Nanobody design against a Thermaerobacter DUF370 protein

The target is a DUF370 domain-containing protein from Thermaerobacter, and the sequence used may represent a single domain of it. Its site is mostly helical, mixing hydrophobic and charged side chains, with adjoining loops.

Target sequence: MFLHIGSDAILPCREIVAILDAELLRHSQAVRDLVALQQLEKRVTDLSGGQPRSIVVADRGIFLSPISVLTLRRRGNVLLTEGTAPAR

Starting nanobody (VHH), numbered sequentially along the chain: QVQLQESGGGLVQAGGSLRLSCAASGNTSGIVATGWYRQAPGKEREFVASILPSGYARYADSVKGRFTISRDNAKNTVYLQMNSLKPEDTAVYYCAVIPQPSPRSKILYQYWGQGTQVTVSS

Computed backbone of the complex, before any changes:
């Protein structure tokens, strides 16, 4: 199953480690360190045009998404509950 | 703005060693991470090593065990010790820094140095 994370980008749900609020770049040294290290390894993709709402941490790297944490988590939960598909 | 000056490049025989330096000046408060990159002729710039202010370091697989990144916080300088050099290590080496974000940005900007040439002869 795949999660749409902005633009035309999709990720396999199993590869997603965490979905974090982009405000953590201002408030958390640990999140800044993680993102900076990944950026130096060329493993950060900005899908937001410089205005991210969420940080998607995945096996292949970090994606800066224009989509809110709440929306991405809701999309992921719908995919995990395939037996009952809510309207969305 | 941050200005970066690399130094320590040169010509060395295979098996030899060089130590590169990256000195940062300007608005250097709050540097989050520093890295080394290299670009050989006709190739894309590739990651070599990175270091946090804490001293935590990461390396590309191709240089592990041969290269060591370190920092001197008092001098705002990061070093790359390159041992057991191979002709394949021939490249222009660049340093880059990521400073603390501005108050209104949720993007980490990356600043680049001008580069220093390393040539390893066989």
């Amino acid at each position: 199953m795949f999660l749409h994370i902005g633009s035309d980008a999709i990720l396999p749900c199993r590869e997603i480690v965490a979905i974090l609020d982009a405000e953590l770049l201002r408030h958390s040294q640990a999140v800044r360190d993680l993102v900076a290290l990944q950026q130096l390894e060329k493993r950060v993709t900005d899908l937001s045009g410089g205005q991210p709402r969420s940080i998607v941490v995945a096996d292949r790297g970090i994606f800066l998404s224009p989509i809110s944490v709440l929306t991405l988590r809701r999309r992921g939960n719908v995919l995990l509950t395939e037996g009952t598909a809510p309207a969305r | 703005q941050v200005q970066l000056q690399e130094s320590g490049g040169g010509l060395v025989q295979a098996g030899g060693s060089l130590r590169l330096s990256c000195a940062a000046s300007g608005n250097t408060s709050g540097i989050v991470a520093t890295g080394w990159y290299r670009q050989a002729p006709g190739k894309e710039r590739e990651f070599v090593a990175s270091i946090l202010p804490s001293g935590y370091a990461r390396y590309a697989d191709s240089v592990k065990g041969r290269f060591t990144i370190s920092r001197d916080n008092a001098k705002n300088t990061v070093y790359l010790q390159m041992n057991s050099l191979k002709p394949e290590d021939t490249a222009v080496y660049y340093c880059a820094v990521i400073p603390q974000p501005s108050p209104r940005s949720k993007i980490l900007y990356q600043y680049w140095g001008q580069g220093t040439q390393v040539t390893v002869s066989s």

The site's helices run from target Ala22 to Glu41, and its loops supply Lys42, Gly50 and Pro52. All structures and binding outcomes here come from computation, not from experiment. Each round makes substitutions in the nanobody and is compared with the parent, the best design up to that point.

Round 1 tries Arg58→His + Leu108→Val, and predicted affinity is far lower. In the parent, Arg58 of CDR2 lies against target Leu37 and forms a salt bridge with Glu41. Leu108 of CDR3 nestles among target Leu25, Val35 and Ala36, its backbone hydrogen-bonded to Gln39. Both replacements are shorter and histidine is mostly uncharged, but the variant cannot be placed reliably, and either change could be responsible.

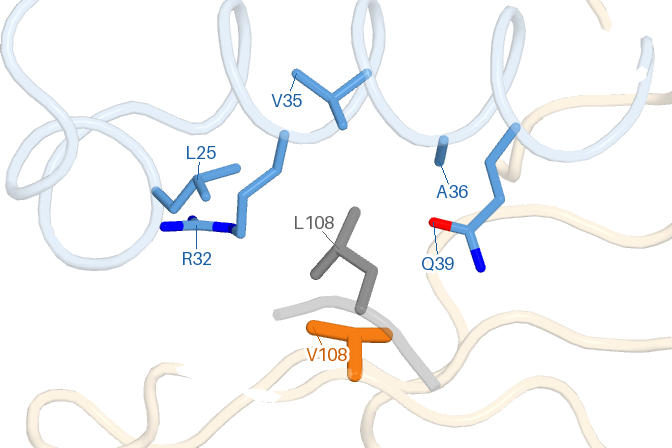
Leu108→Val, overlaid on the parent's pose, near target Leu25, Val35, Ala36 and Gln39, with the old side chain gray, the new one orange and target residues blue. Here and below, any dashes link polar atoms that lie close in one sampled model; the text follows the consensus of the predictions, so the two can differ.

Round 2, Leu52→Met, is predicted to bind much worse. This CDR2 leucine rests on target Asp33 and Leu37. Methionine is also hydrophobic, yet the model finds no convincing complex with it, suggesting that leucine's compact, branched shape matters.

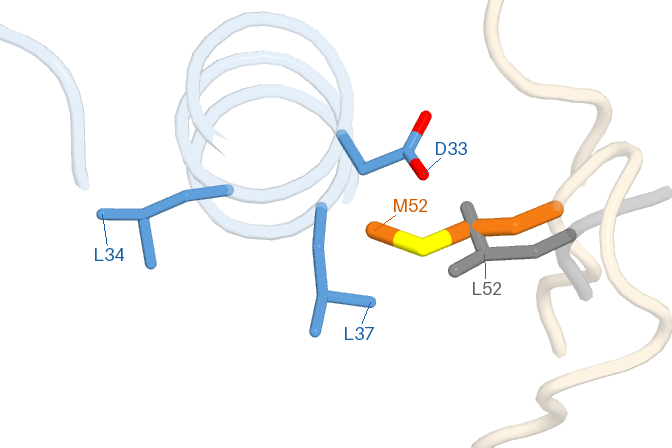
Leu52→Met beside target Asp33, Leu34 and Leu37.

In round 3, Ile107→Pro ranks far lower. The CDR3 isoleucine covers target Gly50 and Pro52, while the variant's binding mode is uncertain. Proline restricts the backbone and may distort the loop right next to the nanobody's Leu108.

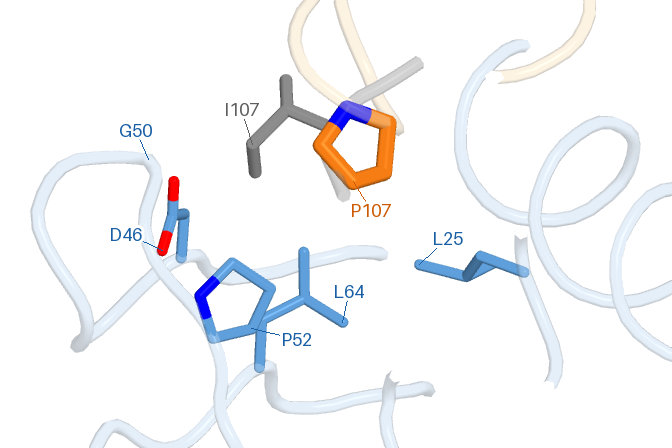
Ile107→Pro with target Leu25, Asp46, Gly50, Pro52 and Leu64.

Round 4 makes Gln110→His, which is expected to hurt badly. Gln110 in CDR3 hydrogen-bonds to target Gln39. A rigid imidazole may be unable to reproduce the flexible amide's geometry, though there is no dependable structure to check.

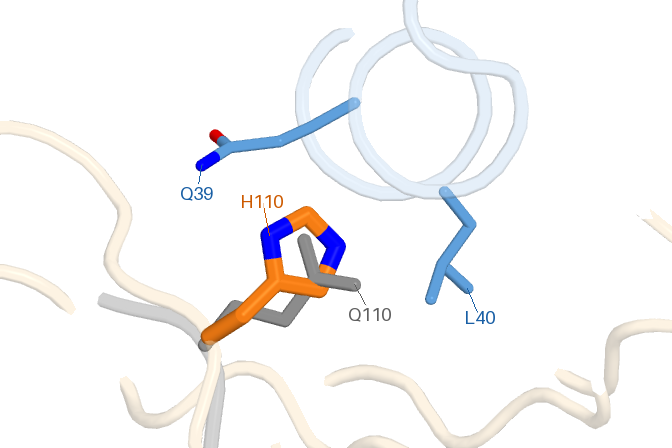
Gln110→His near target Gln39 and Leu40.

Round 5 combines Gln100→Glu + Leu108→Tyr and is predicted to be very damaging. Gln100 in CDR3 hydrogen-bonds to target Arg32, which glutamate could in principle also engage. Tyrosine may be too large for the hydrophobic patch that holds Leu108. The pose is unresolved, and the two effects cannot be separated.

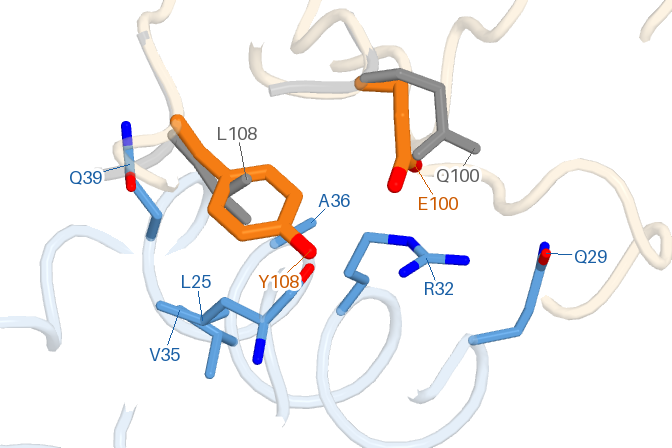
Gln100→Glu + Leu108→Tyr, overlaid on the parent's pose, with target Leu25, Gln29, Arg32, Val35, Ala36 and Gln39.

With Ile98→Leu + Gln100→Asn in round 6, predicted affinity is again much lower. Ile98 of CDR3 fits against target Ala36, Gln39 and Leu40. Leucine moves the branch point, and asparagine shortens the reach toward target Arg32. Either might upset the fit, and the pair yields no trustworthy complex.

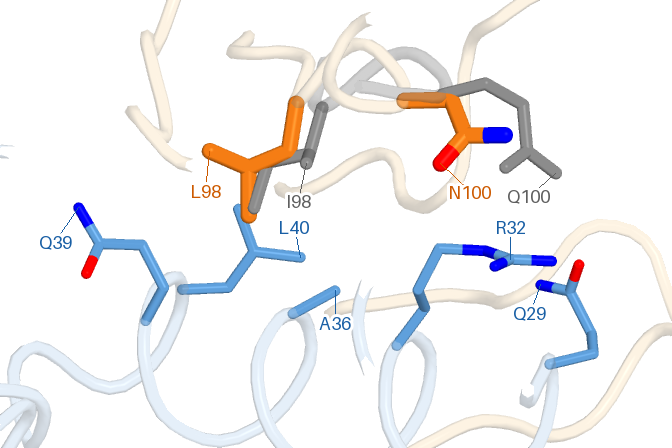
Ile98→Leu + Gln100→Asn facing target Gln29, Arg32, Ala36, Gln39 and Leu40.

Round 7, Gln110→Met, ranks lower. Methionine is similar in length to glutamine but lacks the amide that bonds to target Gln39, and its placement is unclear. Together with round 4, this suggests that the parent benefits from the amide itself.

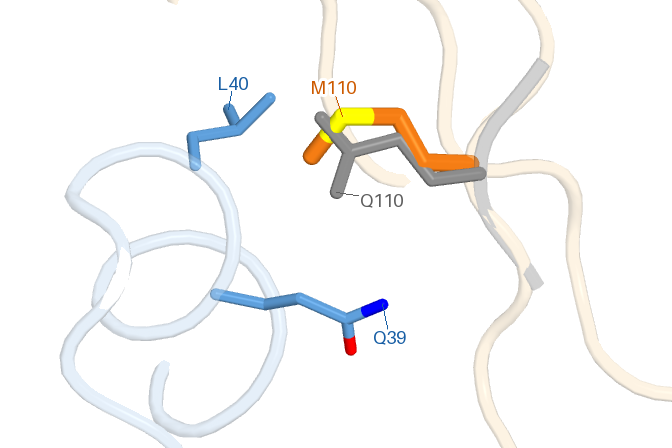
Gln110→Met near target Gln39 and Leu40.

Round 8 introduces Tyr109→Val, which is predicted to bind better and becomes the parent. Both side chains only graze target Gln39, and the nanobody's Ala33 loses its contact with target Leu40. The contacts do not explain the gain; a small β-branched residue may simply suit this stretch of CDR3.

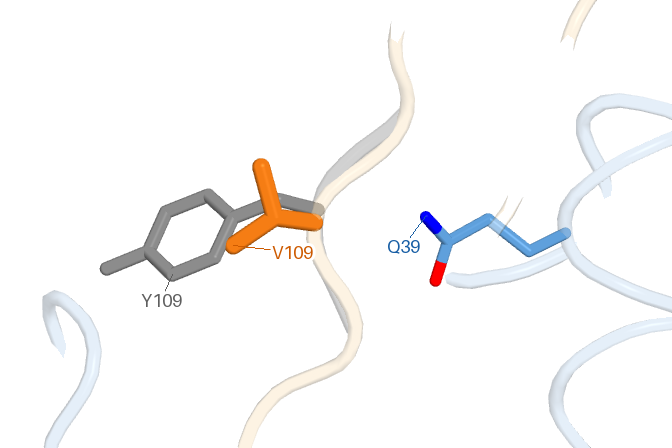
Tyr109→Val next to target Gln39.

In round 9, Ile98→Tyr is predicted to be highly damaging. The isoleucine sits against the target helix at Ala36, Gln39 and Leu40, and no credible pose emerges with tyrosine. A bulky ring probably has too little room there.

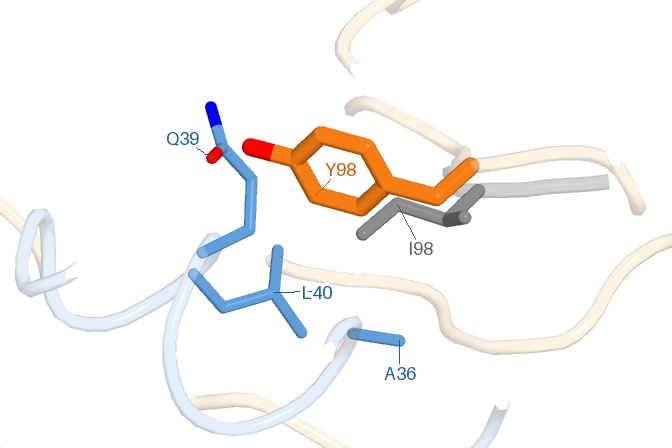
Ile98→Tyr against target Ala36, Gln39 and Leu40.

Round 10 pairs Ala57→Ser + Lys106→Leu; predicted affinity is higher, and both are carried forward. Position 57 in CDR2 has no persistent target contact before or after. In CDR3, Lys106 touches target Ala22, Glu23, Arg26 and Pro52, with a salt bridge to Glu23. Leucine gives up Glu23, keeps the others and adds Leu25. Hydrophobic packing, and removing a positive charge near target Arg26, may outweigh the salt bridge, although neither substitution is tested alone.

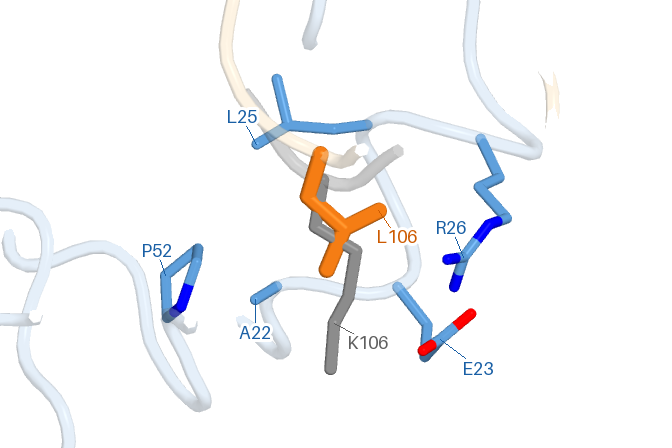
Lys106→Leu among target Ala22, Glu23, Leu25, Arg26 and Pro52.

Round 11, Arg58→Lys, is predicted to bind worse. Lysine retains both the packing and the salt bridge with target Glu41, so no lost contact accounts for this. Arginine's longer reach and broad guanidinium group may make a better version of the same interaction.

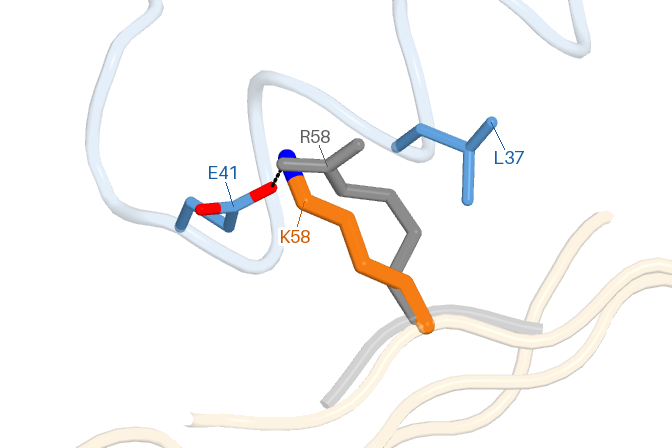
Arg58→Lys with target Leu37 and Glu41.

Round 12 tests Thr34→Val, which ranks far lower. This CDR1 position only brushes target Leu40 in either form, leaving the drop unexplained by contacts. Valine has threonine's shape without its hydroxyl, which might have a role within the nanobody.

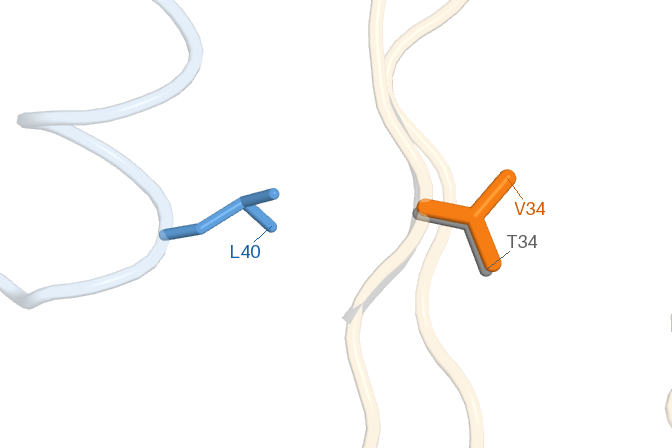
Thr34→Val near target Leu40.

Arg58→Tyr, in round 13, is expected to hurt severely. Tyrosine cannot form the salt bridge with target Glu41, and the complex is no longer modelled with any certainty. Given the milder loss with lysine, positive charge appears to matter here, with arginine supplying it best.

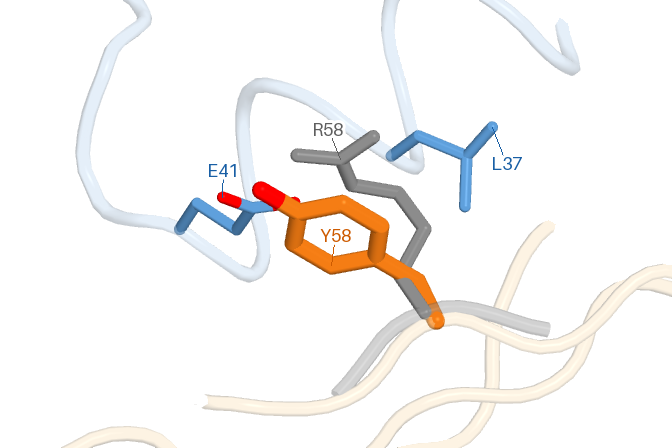
Arg58→Tyr, overlaid on the parent's pose, with target Leu37 and Glu41.

Round 14 makes Pro99→Asp, which is predicted to be advantageous and joins the parent. Neither residue holds a contact with the target, but the surrounding CDR3 contacts change. The nanobody's Gln100 trades its hydrogen bonds to target Gln29 and Arg32 for one to the backbone of Leu25. Its Arg104 gains a backbone hydrogen bond to target Arg26, and its Pro101 leaves target Arg32. Removing proline's constraint plausibly lets the loop settle into a better position.

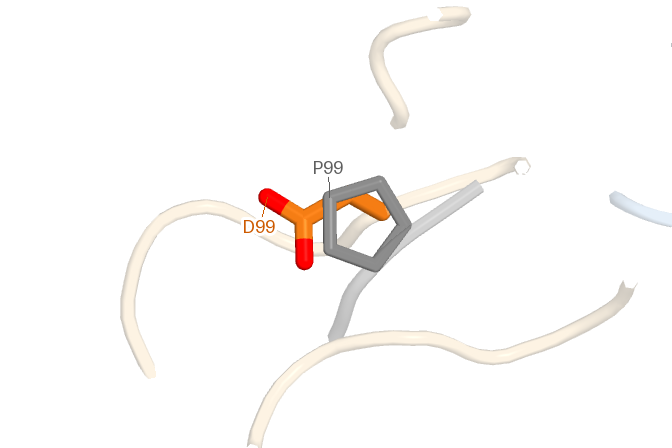
Pro99→Asp, with no target residue close enough to be drawn.

In round 15, Val32→Trp + Pro103→Asp ranks lower. Val32 in CDR1 contacts target Arg32 and Ala36; tryptophan leaves Ala36, spreads over Gln29, Arg32 and Asp33, and hydrogen-bonds to Asp33. CDR3 position 103 stays at the fringe of target Arg26. Elsewhere, the nanobody's Pro101, Ser102 and Leu106 pick up target Leu25, Arg26 and Ala22, respectively. However, both hydrogen bonds gained in round 14 disappear, as does the packing of Arg58 on target Glu41. The new contacts apparently fail to compensate, and neither substitution can be singled out.

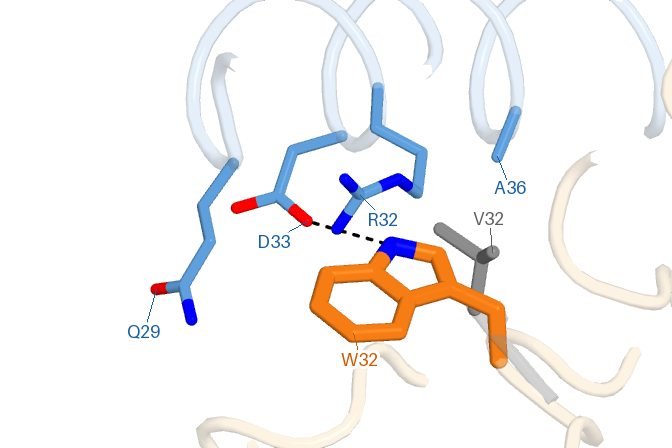
Val32→Trp with target Gln29, Arg32, Asp33 and Ala36.

Round 16, Ile107→Val, is predicted to be tolerated, with essentially no change, and the parent stays. Isoleucine now touches target Gly50, while valine touches both Gly50 and Pro52. Unlike proline, valine preserves a β-branched side chain and an ordinary backbone, which seems sufficient.

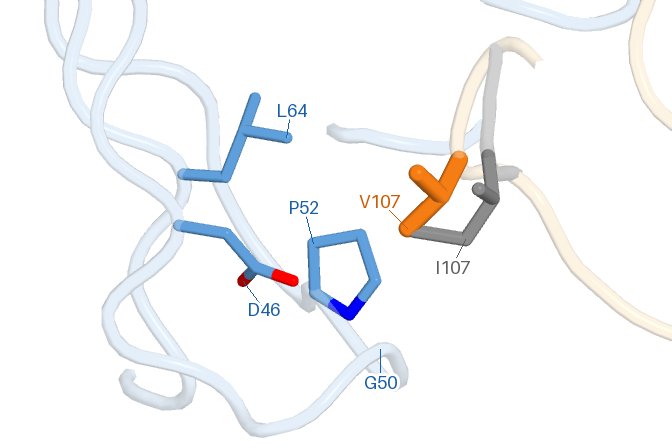
Ile107→Val with target Asp46, Gly50, Pro52 and Leu64.

The best design carries Ala57→Ser + Pro99→Asp + Lys106→Leu + Tyr109→Val. It ranks far higher than the start in predicted binding, and its interface is modelled with confidence.

Final nanobody: QVQLQESGGGLVQAGGSLRLSCAASGNTSGIVATGWYRQAPGKEREFVASILPSGYSRYADSVKGRFTISRDNAKNTVYLQMNSLKPEDTAVYYCAVIDQPSPRSLILVQYWGQGTQVTVSS

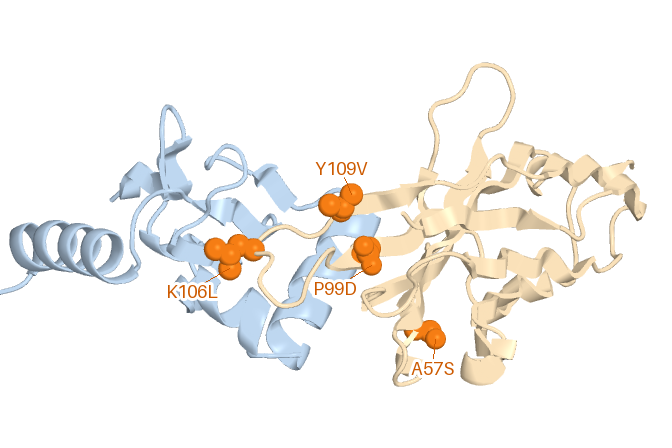
The whole final complex, with the target pale blue, the nanobody pale orange and side chains that differ from the start as orange spheres.

The predictions favor a binder that covers the target's helical face with closely fitting aliphatic side chains: Ile98 on target Ala36, Gln39 and Leu40, Leu108 on target Leu25, Val35 and Ala36, and Leu52 on target Asp33 and Leu37. They favor arginine at 58 opposite target Glu41, isoleucine or valine at 107 over target Gly50, and keeping Thr34 and Gln110, although the latter's hydrogen bond is not evident in the final model. Framework Tyr37 and Arg45, never varied, hydrogen-bond to target Leu40 and Lys42. Leucine at 106, against target Arg26 and Pro52, is favored in combination with Ser57. Positions with little or no contact also count, with Asp99 and Val109 each predicted to help. The models argue against tyrosine at 58 or 98, proline at 107, and assuming that a conservative swap such as Leu52→Met, Thr34→Val or Arg58→Lys is safe.